# Side-chain replacements in a minibinder against a Micromonosporaceae carrier domain-containing protein

Target, a carrier domain-containing protein from Micromonosporaceae: MQATFAAVAERISVTSGVAVDRLRPETTLKELALDSFLLVEMAVDLQEEFDAIFTQEDLHRVSTVGDLVELLNTTQAADVRARSAANHG

Starting binder, 94 residues: SPREISRREARRRFAALKRRFRAAGRAGDDDEMERVAYELLEVRWAATGDPSVRELRRRIDELLELYRAADPDERIDLYFELRQEIFEVMRPDR

The target site combined hydrophobic residues (F37, V40, V44, F54) with acidic ones (E41, D45, E48, D51) and polar ones (Q47, Q56, H60). The binder met it mainly through helix 4, with additional contacts from helix 1.

All structures and outcomes here were computed, and none was measured in a laboratory. Each trial altered the baseline, the best design so far, and its replacements were carried forward only if they improved on it.

1. The first trial was R22I+F87R. In binder helix 1, R22 had touched target F37 and formed salt bridges with E41 and D45; in helix 4, F87 had rested against target E48. Computed binding went up, and the pair entered the baseline. I22 kept only a contact with target E41, while R87 lay along Q47 and E48 and hydrogen-bonded to the backbone of Q47 and A52. Arginine plausibly suited this polar, acidic edge, although neither replacement was tested alone.

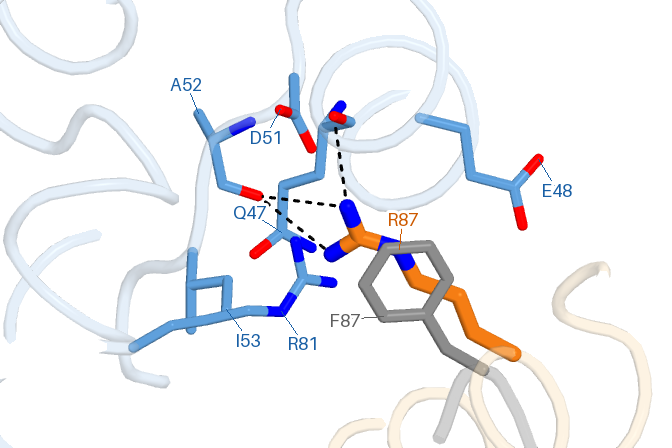
F87R beside target Q47, E48, D51 and A52, with the old side chain gray, the new one orange and target residues blue. In every panel, a dashed line is a polar contact in that particular model; only those that persist from model to model count as bonds in the text.

2. D77S shortened a helix 4 residue that had packed against target Q56 and hydrogen-bonded to Q56 and H60. The variant was inferior by the score. Serine retained only the Q56 bond, and binder Q84 lost its bond to the target F54 backbone. Aspartate's reach and charge probably served this polar patch better.

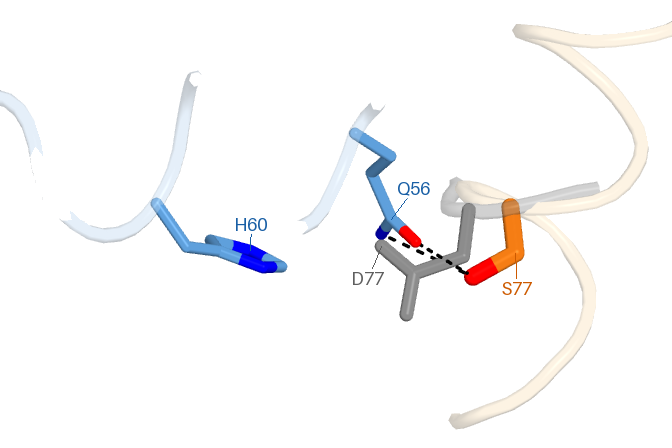
D77S with target Q56 and H60.

3. I76M+Y79K changed neighboring positions on helix 4. I76 had touched target S36, F37 and V40, while Y79 had covered F37, V40 and E41 and hydrogen-bonded to E41. Computed binding fell sharply, and the binder could not be placed reliably. Putting a charge on a partly hydrophobic surface may have been costly, but the methionine could also have contributed.

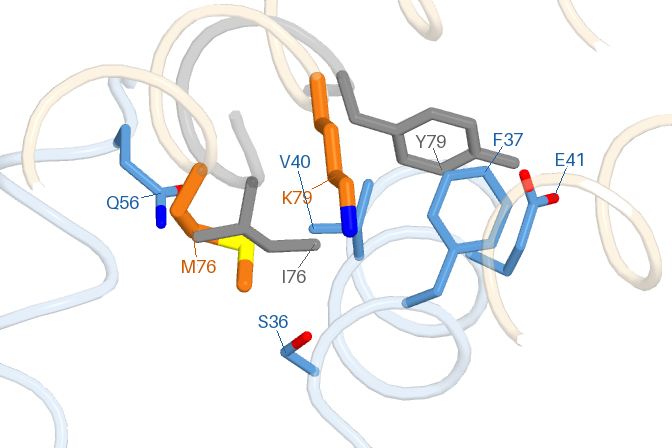
I76M+Y79K near target S36, F37, V40 and E41.

4. I76Q put a polar amide where isoleucine had met target S36, F37 and V40. The replacement was expected to reduce affinity. Glutamine touched only S36, suggesting that the lost hydrophobic packing had been useful in this baseline.

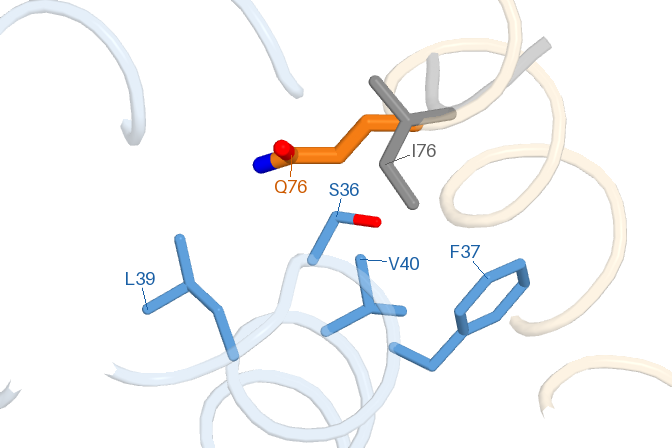
I76Q with target S36, F37 and V40.

5. In F80P+R87F, the first replacement removed a helix 4 ring seated among target V40, V44, F54, T55 and Q56. The second removed the arginine bonded to the target backbone at Q47 and A52. The design was far inferior by the score, with no dependable binding arrangement. Proline lacks a backbone amide hydrogen and may have distorted the helix, on top of the loss of the original side chains.

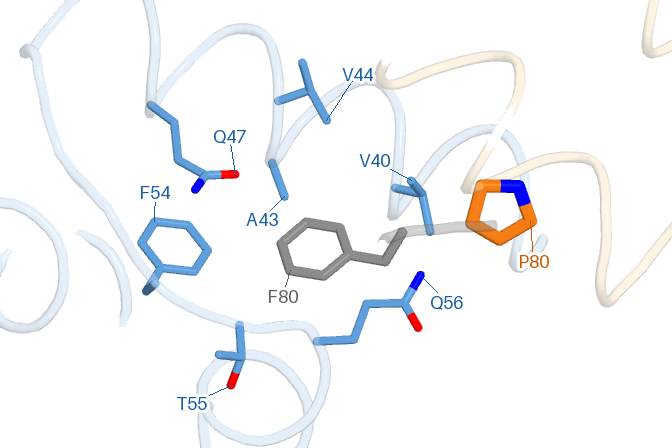
F80P among target V40, V44, F54, T55 and Q56.

6. D77M+F80L replaced the binder's partner for target Q56 and H60, together with the ring lying between target V40, V44 and residues 54–56. Computed binding went down steeply. M77 touched Q56 without hydrogen bonding, and L80 reached only V40. Leucine seemed too small for the space, although the polar losses at position 77 may have shared the blame.

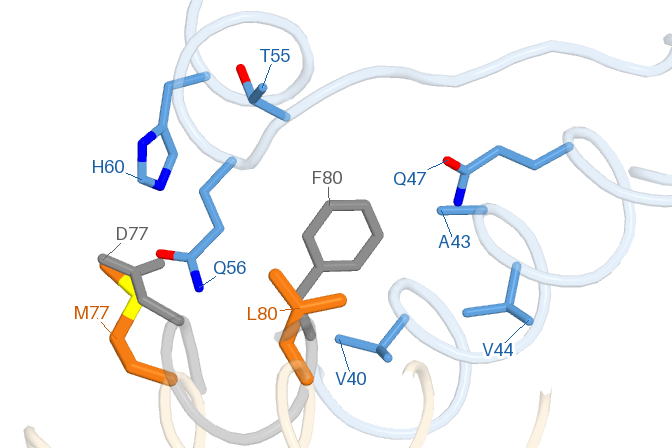
D77M+F80L near target V40, V44, Q56 and H60.

7. L82I+R87K made conservative changes in helix 4. L82 had no persistent target contact, whereas R87 had bonded to the backbone of target Q47 and A52. Computed binding was essentially unchanged, so the baseline stood. I82 remained out of contact, and K87 lay against target V44 and E48 without the backbone bonds. Those bonds appeared dispensable here, perhaps because lysine preserved a positive charge near the acidic edge.

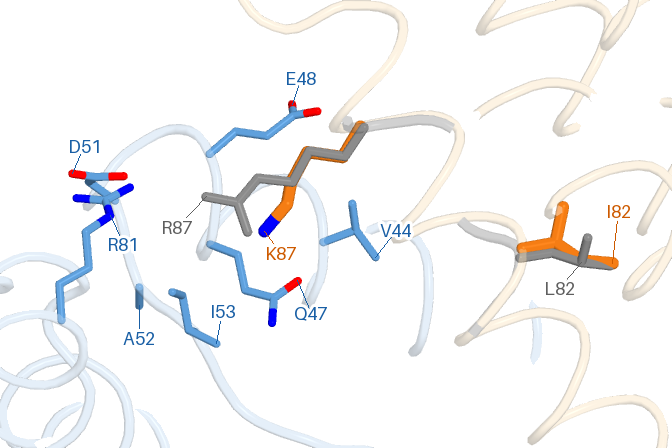
L82I+R87K with target V44, Q47, E48 and A52.

8. Y67M altered a helix 3 residue that had only grazed target F37. The variant was superior by the score and became the baseline. M67 made no lasting contact with the target, so the contacts did not explain the gain.

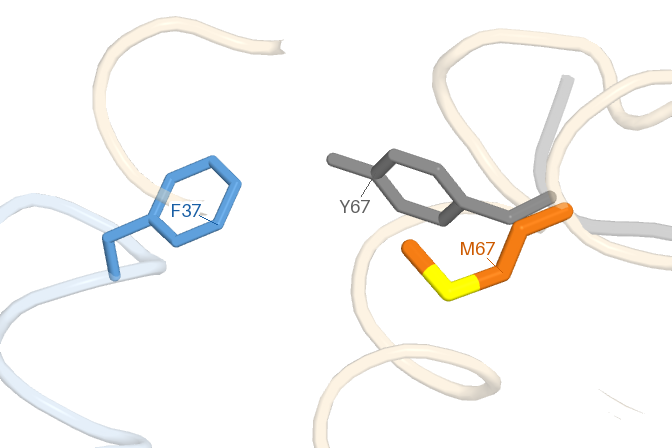
Y67M with target F37.

9. I22K+Y79M replaced an isoleucine touching target E41 and the tyrosine spanning F37, V40 and E41. A large reduction in affinity was predicted. K22 added a salt bridge to target D45, but M79 merely brushed V40, and binder I76 lost its contact with V40. The new charge pair apparently could not make up for the tyrosine's broad surface and hydrogen bond.

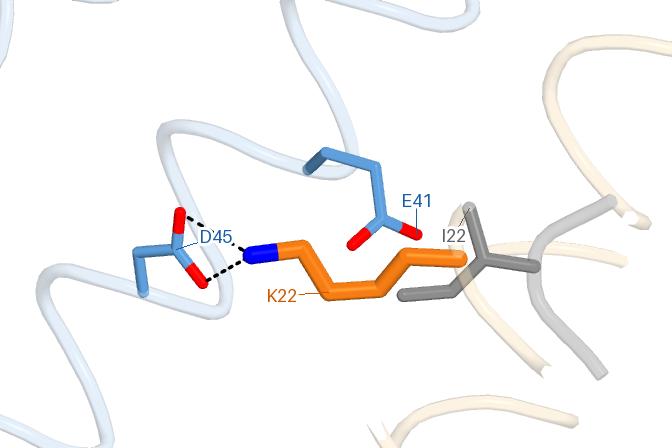
I22K with target E41 and D45.

10. Y79R+R91D exchanged the same tyrosine, hydrogen-bonded to target E41, and reversed the charge of a binder loop residue near the likewise positive target R81. Computed binding dropped greatly, and the prediction did not settle on a trustworthy complex. Each new charge looked complementary to a nearby target residue, but arginine may have been a poor substitute for a ring against F37 and V40. The effect of R91D could not be separated.

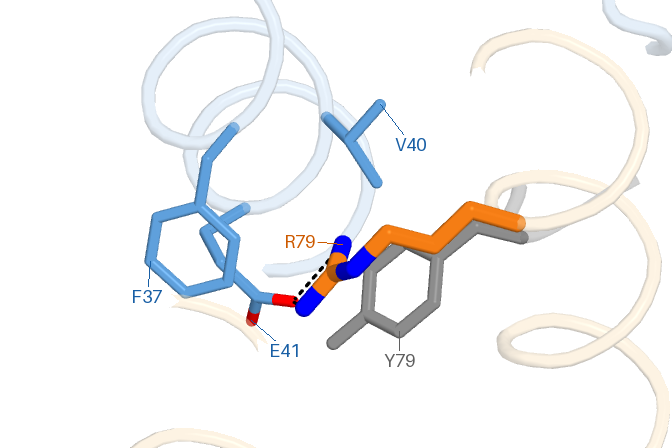
Y79R with target F37, V40 and E41.

11. R83L replaced a helix 4 arginine that had packed against target E41 and V44 and formed a salt bridge with E41. This single change was expected to reduce affinity greatly. Leucine kept the packing and added target V40, but lost the salt bridge, while binder I76 and Q84 also lost contacts. The site probably needed a positive partner for E41 here, even though binder R26 now paired with that glutamate.

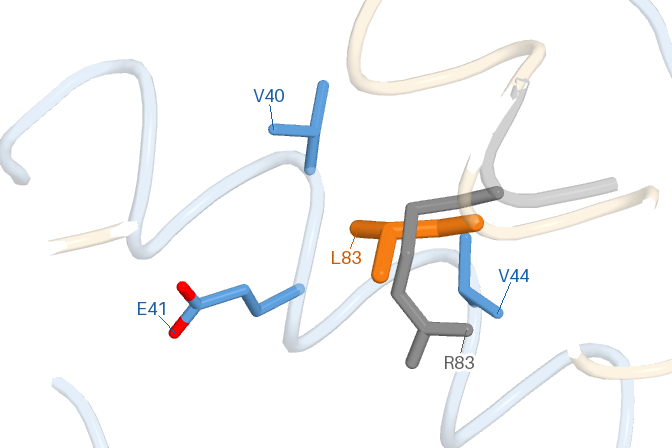
R83L with target V40, E41 and V44.

12. F80K+R91G put lysine in place of the ring among target V40, V44 and residues 54–56, and removed the loop charge near target R81. The result was far inferior by the score. K80 hydrogen-bonded to target Q47 and the F54 backbone but no longer touched V44 or T55; G91 had no regular partner. The new bonds probably did not repay the cost of partly burying a charge, though glycine's share was unknown.

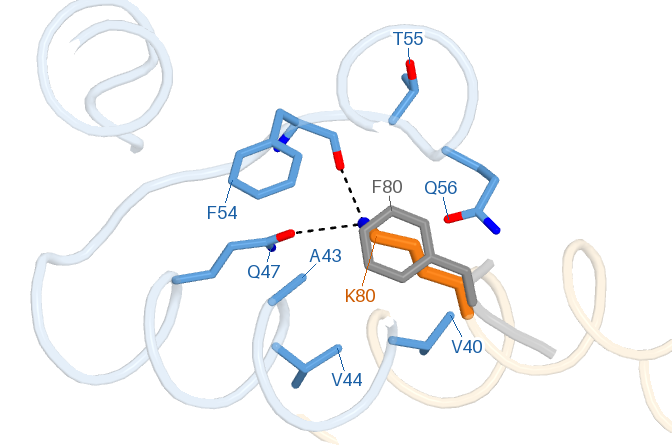
F80K among target V40, V44, Q47, F54 and Q56.

13. Q84Y replaced a helix 4 glutamine hydrogen-bonded to target Q47 and the F54 backbone. Computed binding held about level, and the baseline was retained. Y84 rested on target I53, and binder F80 gained contact with Q47. The added packing may have offset the lost hydrogen bonds.

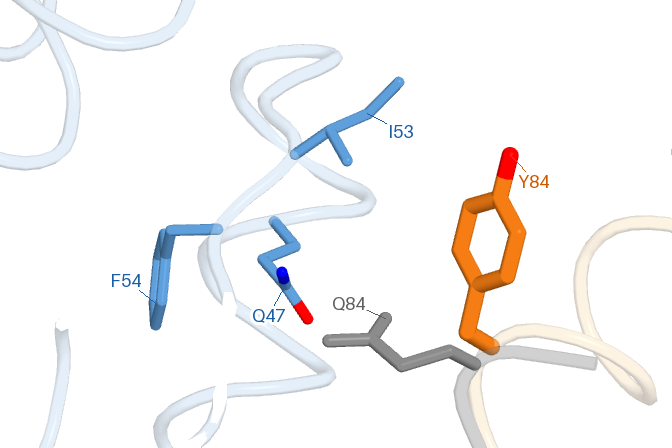
Q84Y with target Q47, I53 and F54.

14. Y79L+Q84M placed aliphatic side chains where tyrosine had met target F37, V40 and E41 and glutamine had bonded to Q47 and F54. Computed binding went down by a wide margin. L79 touched only target F37, M84 lay against V44 and Q47, and binder F80 lost V44. Because position 84 had tolerated tyrosine, the loss of Y79 was the likelier cause, though it was not isolated.

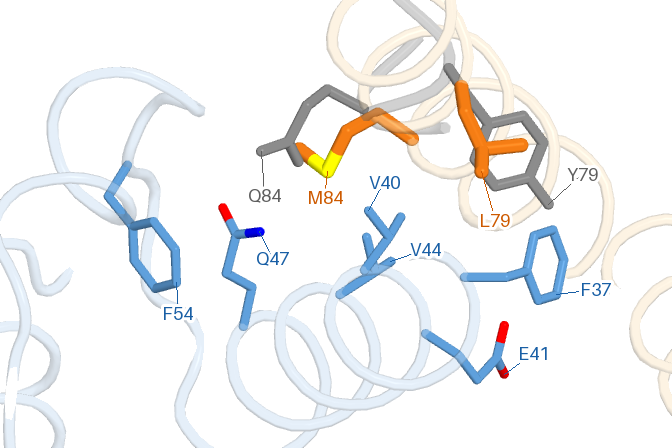
Y79L+Q84M near target F37, V40, E41, V44 and Q47.

15. F80M+R87K replaced the ring among target V40, V44 and residues 54–56, along with an arginine that in this baseline also formed a salt bridge with target D51. The pair was expected to reduce affinity. M80 reached target L59 but lost V44 and T55, while K87 gave up the backbone bonds and the D51 bridge. Lysine had been tolerated in trial 7, which pointed tentatively to methionine filling the space less well than phenylalanine.

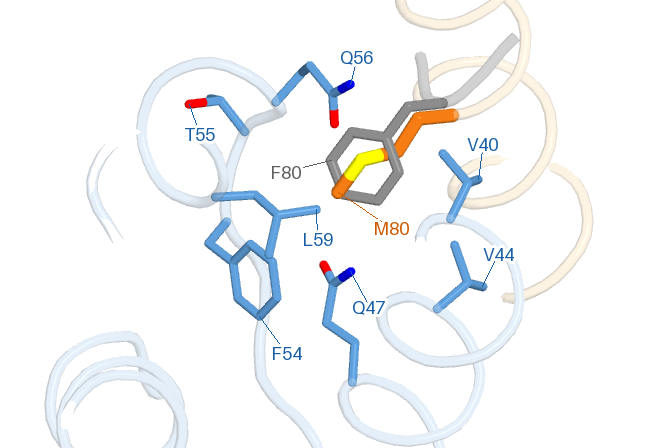
F80M among target V40, V44, F54, Q56 and L59.

16. I76V trimmed a residue that now touched target S36 and V40. The variant proved inferior by the score. Valine kept only S36, and binder Q84 lost its bond to the target F54 backbone. The shorter side chain presumably could not reach V40.

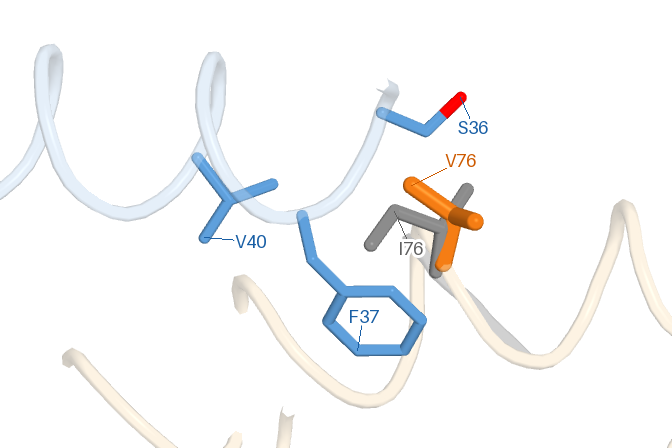
I76V with target S36, F37 and V40.

17. I76Q was tried again, now in the baseline carrying M67, where isoleucine met target S36 and V40 but no longer F37. Computed binding scarcely moved, and the baseline stayed. Glutamine touched only S36, and binder Q84 lost its backbone bond. There may have been less packing to lose than in trial 4, but the contacts did not explain why glutamine was tolerated when valine was not.

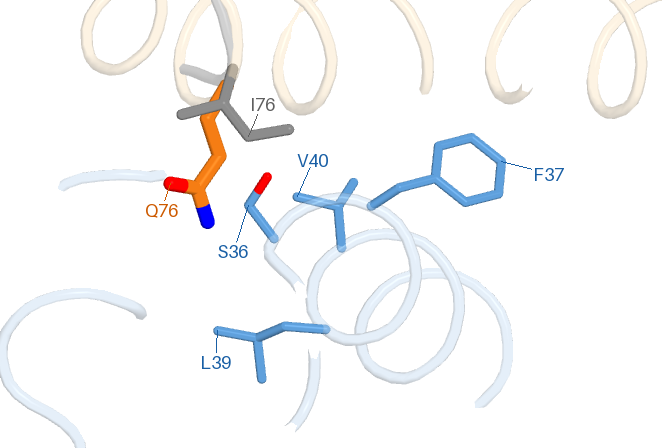
I76Q with target S36, F37 and V40.

18. I76V+D77T changed the binder residues that had met target S36 and V40, and Q56 and H60, respectively. Computed binding went down. V76 again missed V40, and T77 hydrogen-bonded to Q56 but not H60. Valine alone had been unfavorable, so any further cost of threonine was uncertain.

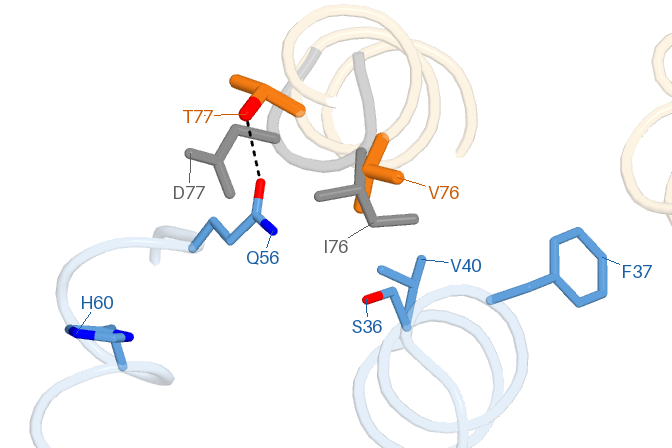
I76V+D77T near target S36, V40, Q56 and H60.

The best design came from trial 8 and carried R22I+Y67M+F87R. It was far superior to the starting binder by the score, and its interface was predicted with confidence.

Final binder: SPREISRREARRRFAALKRRFIAAGRAGDDDEMERVAYELLEVRWAATGDPSVRELRRRIDELLELMRAADPDERIDLYFELRQEIREVMRPDR

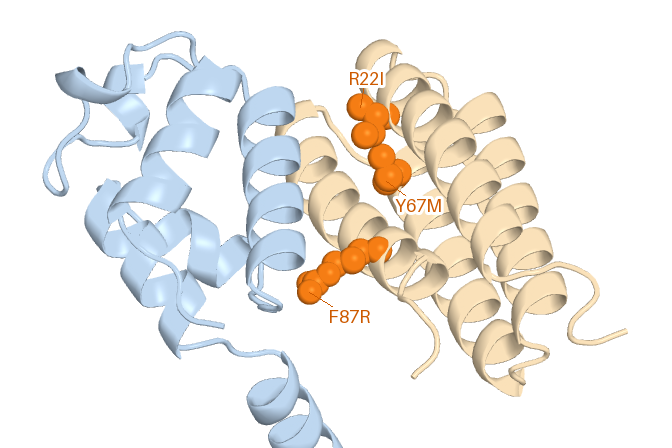
The whole final complex, with the target pale blue, the binder pale orange and side chains that differ from the start as orange spheres.

Overall, the predictions favored an interface carried by binder helix 4, with aromatic side chains at its center. Y79 covered target F37 and V40 while bonding to E41, and F80 filled the space between target V40, V44 and residues 54–56. Every variant that replaced either ring lost ground, although each also carried another replacement.

Around this center, the predictions favored binder R83 against target E41, a positive residue at binder position 87 near the acidic edge, and binder D77 beside target Q56 and H60. Isoleucine was the safest choice at binder position 76, while position 84 accepted glutamine or tyrosine. Binder I22 and M67 belonged to the best design without a clear explanation from their contacts. The changes to avoid, on these predictions, were aliphatic or charged substitutes for the rings, proline within helix 4, shorter side chains at positions 76 and 77, and loss of the charge at position 83.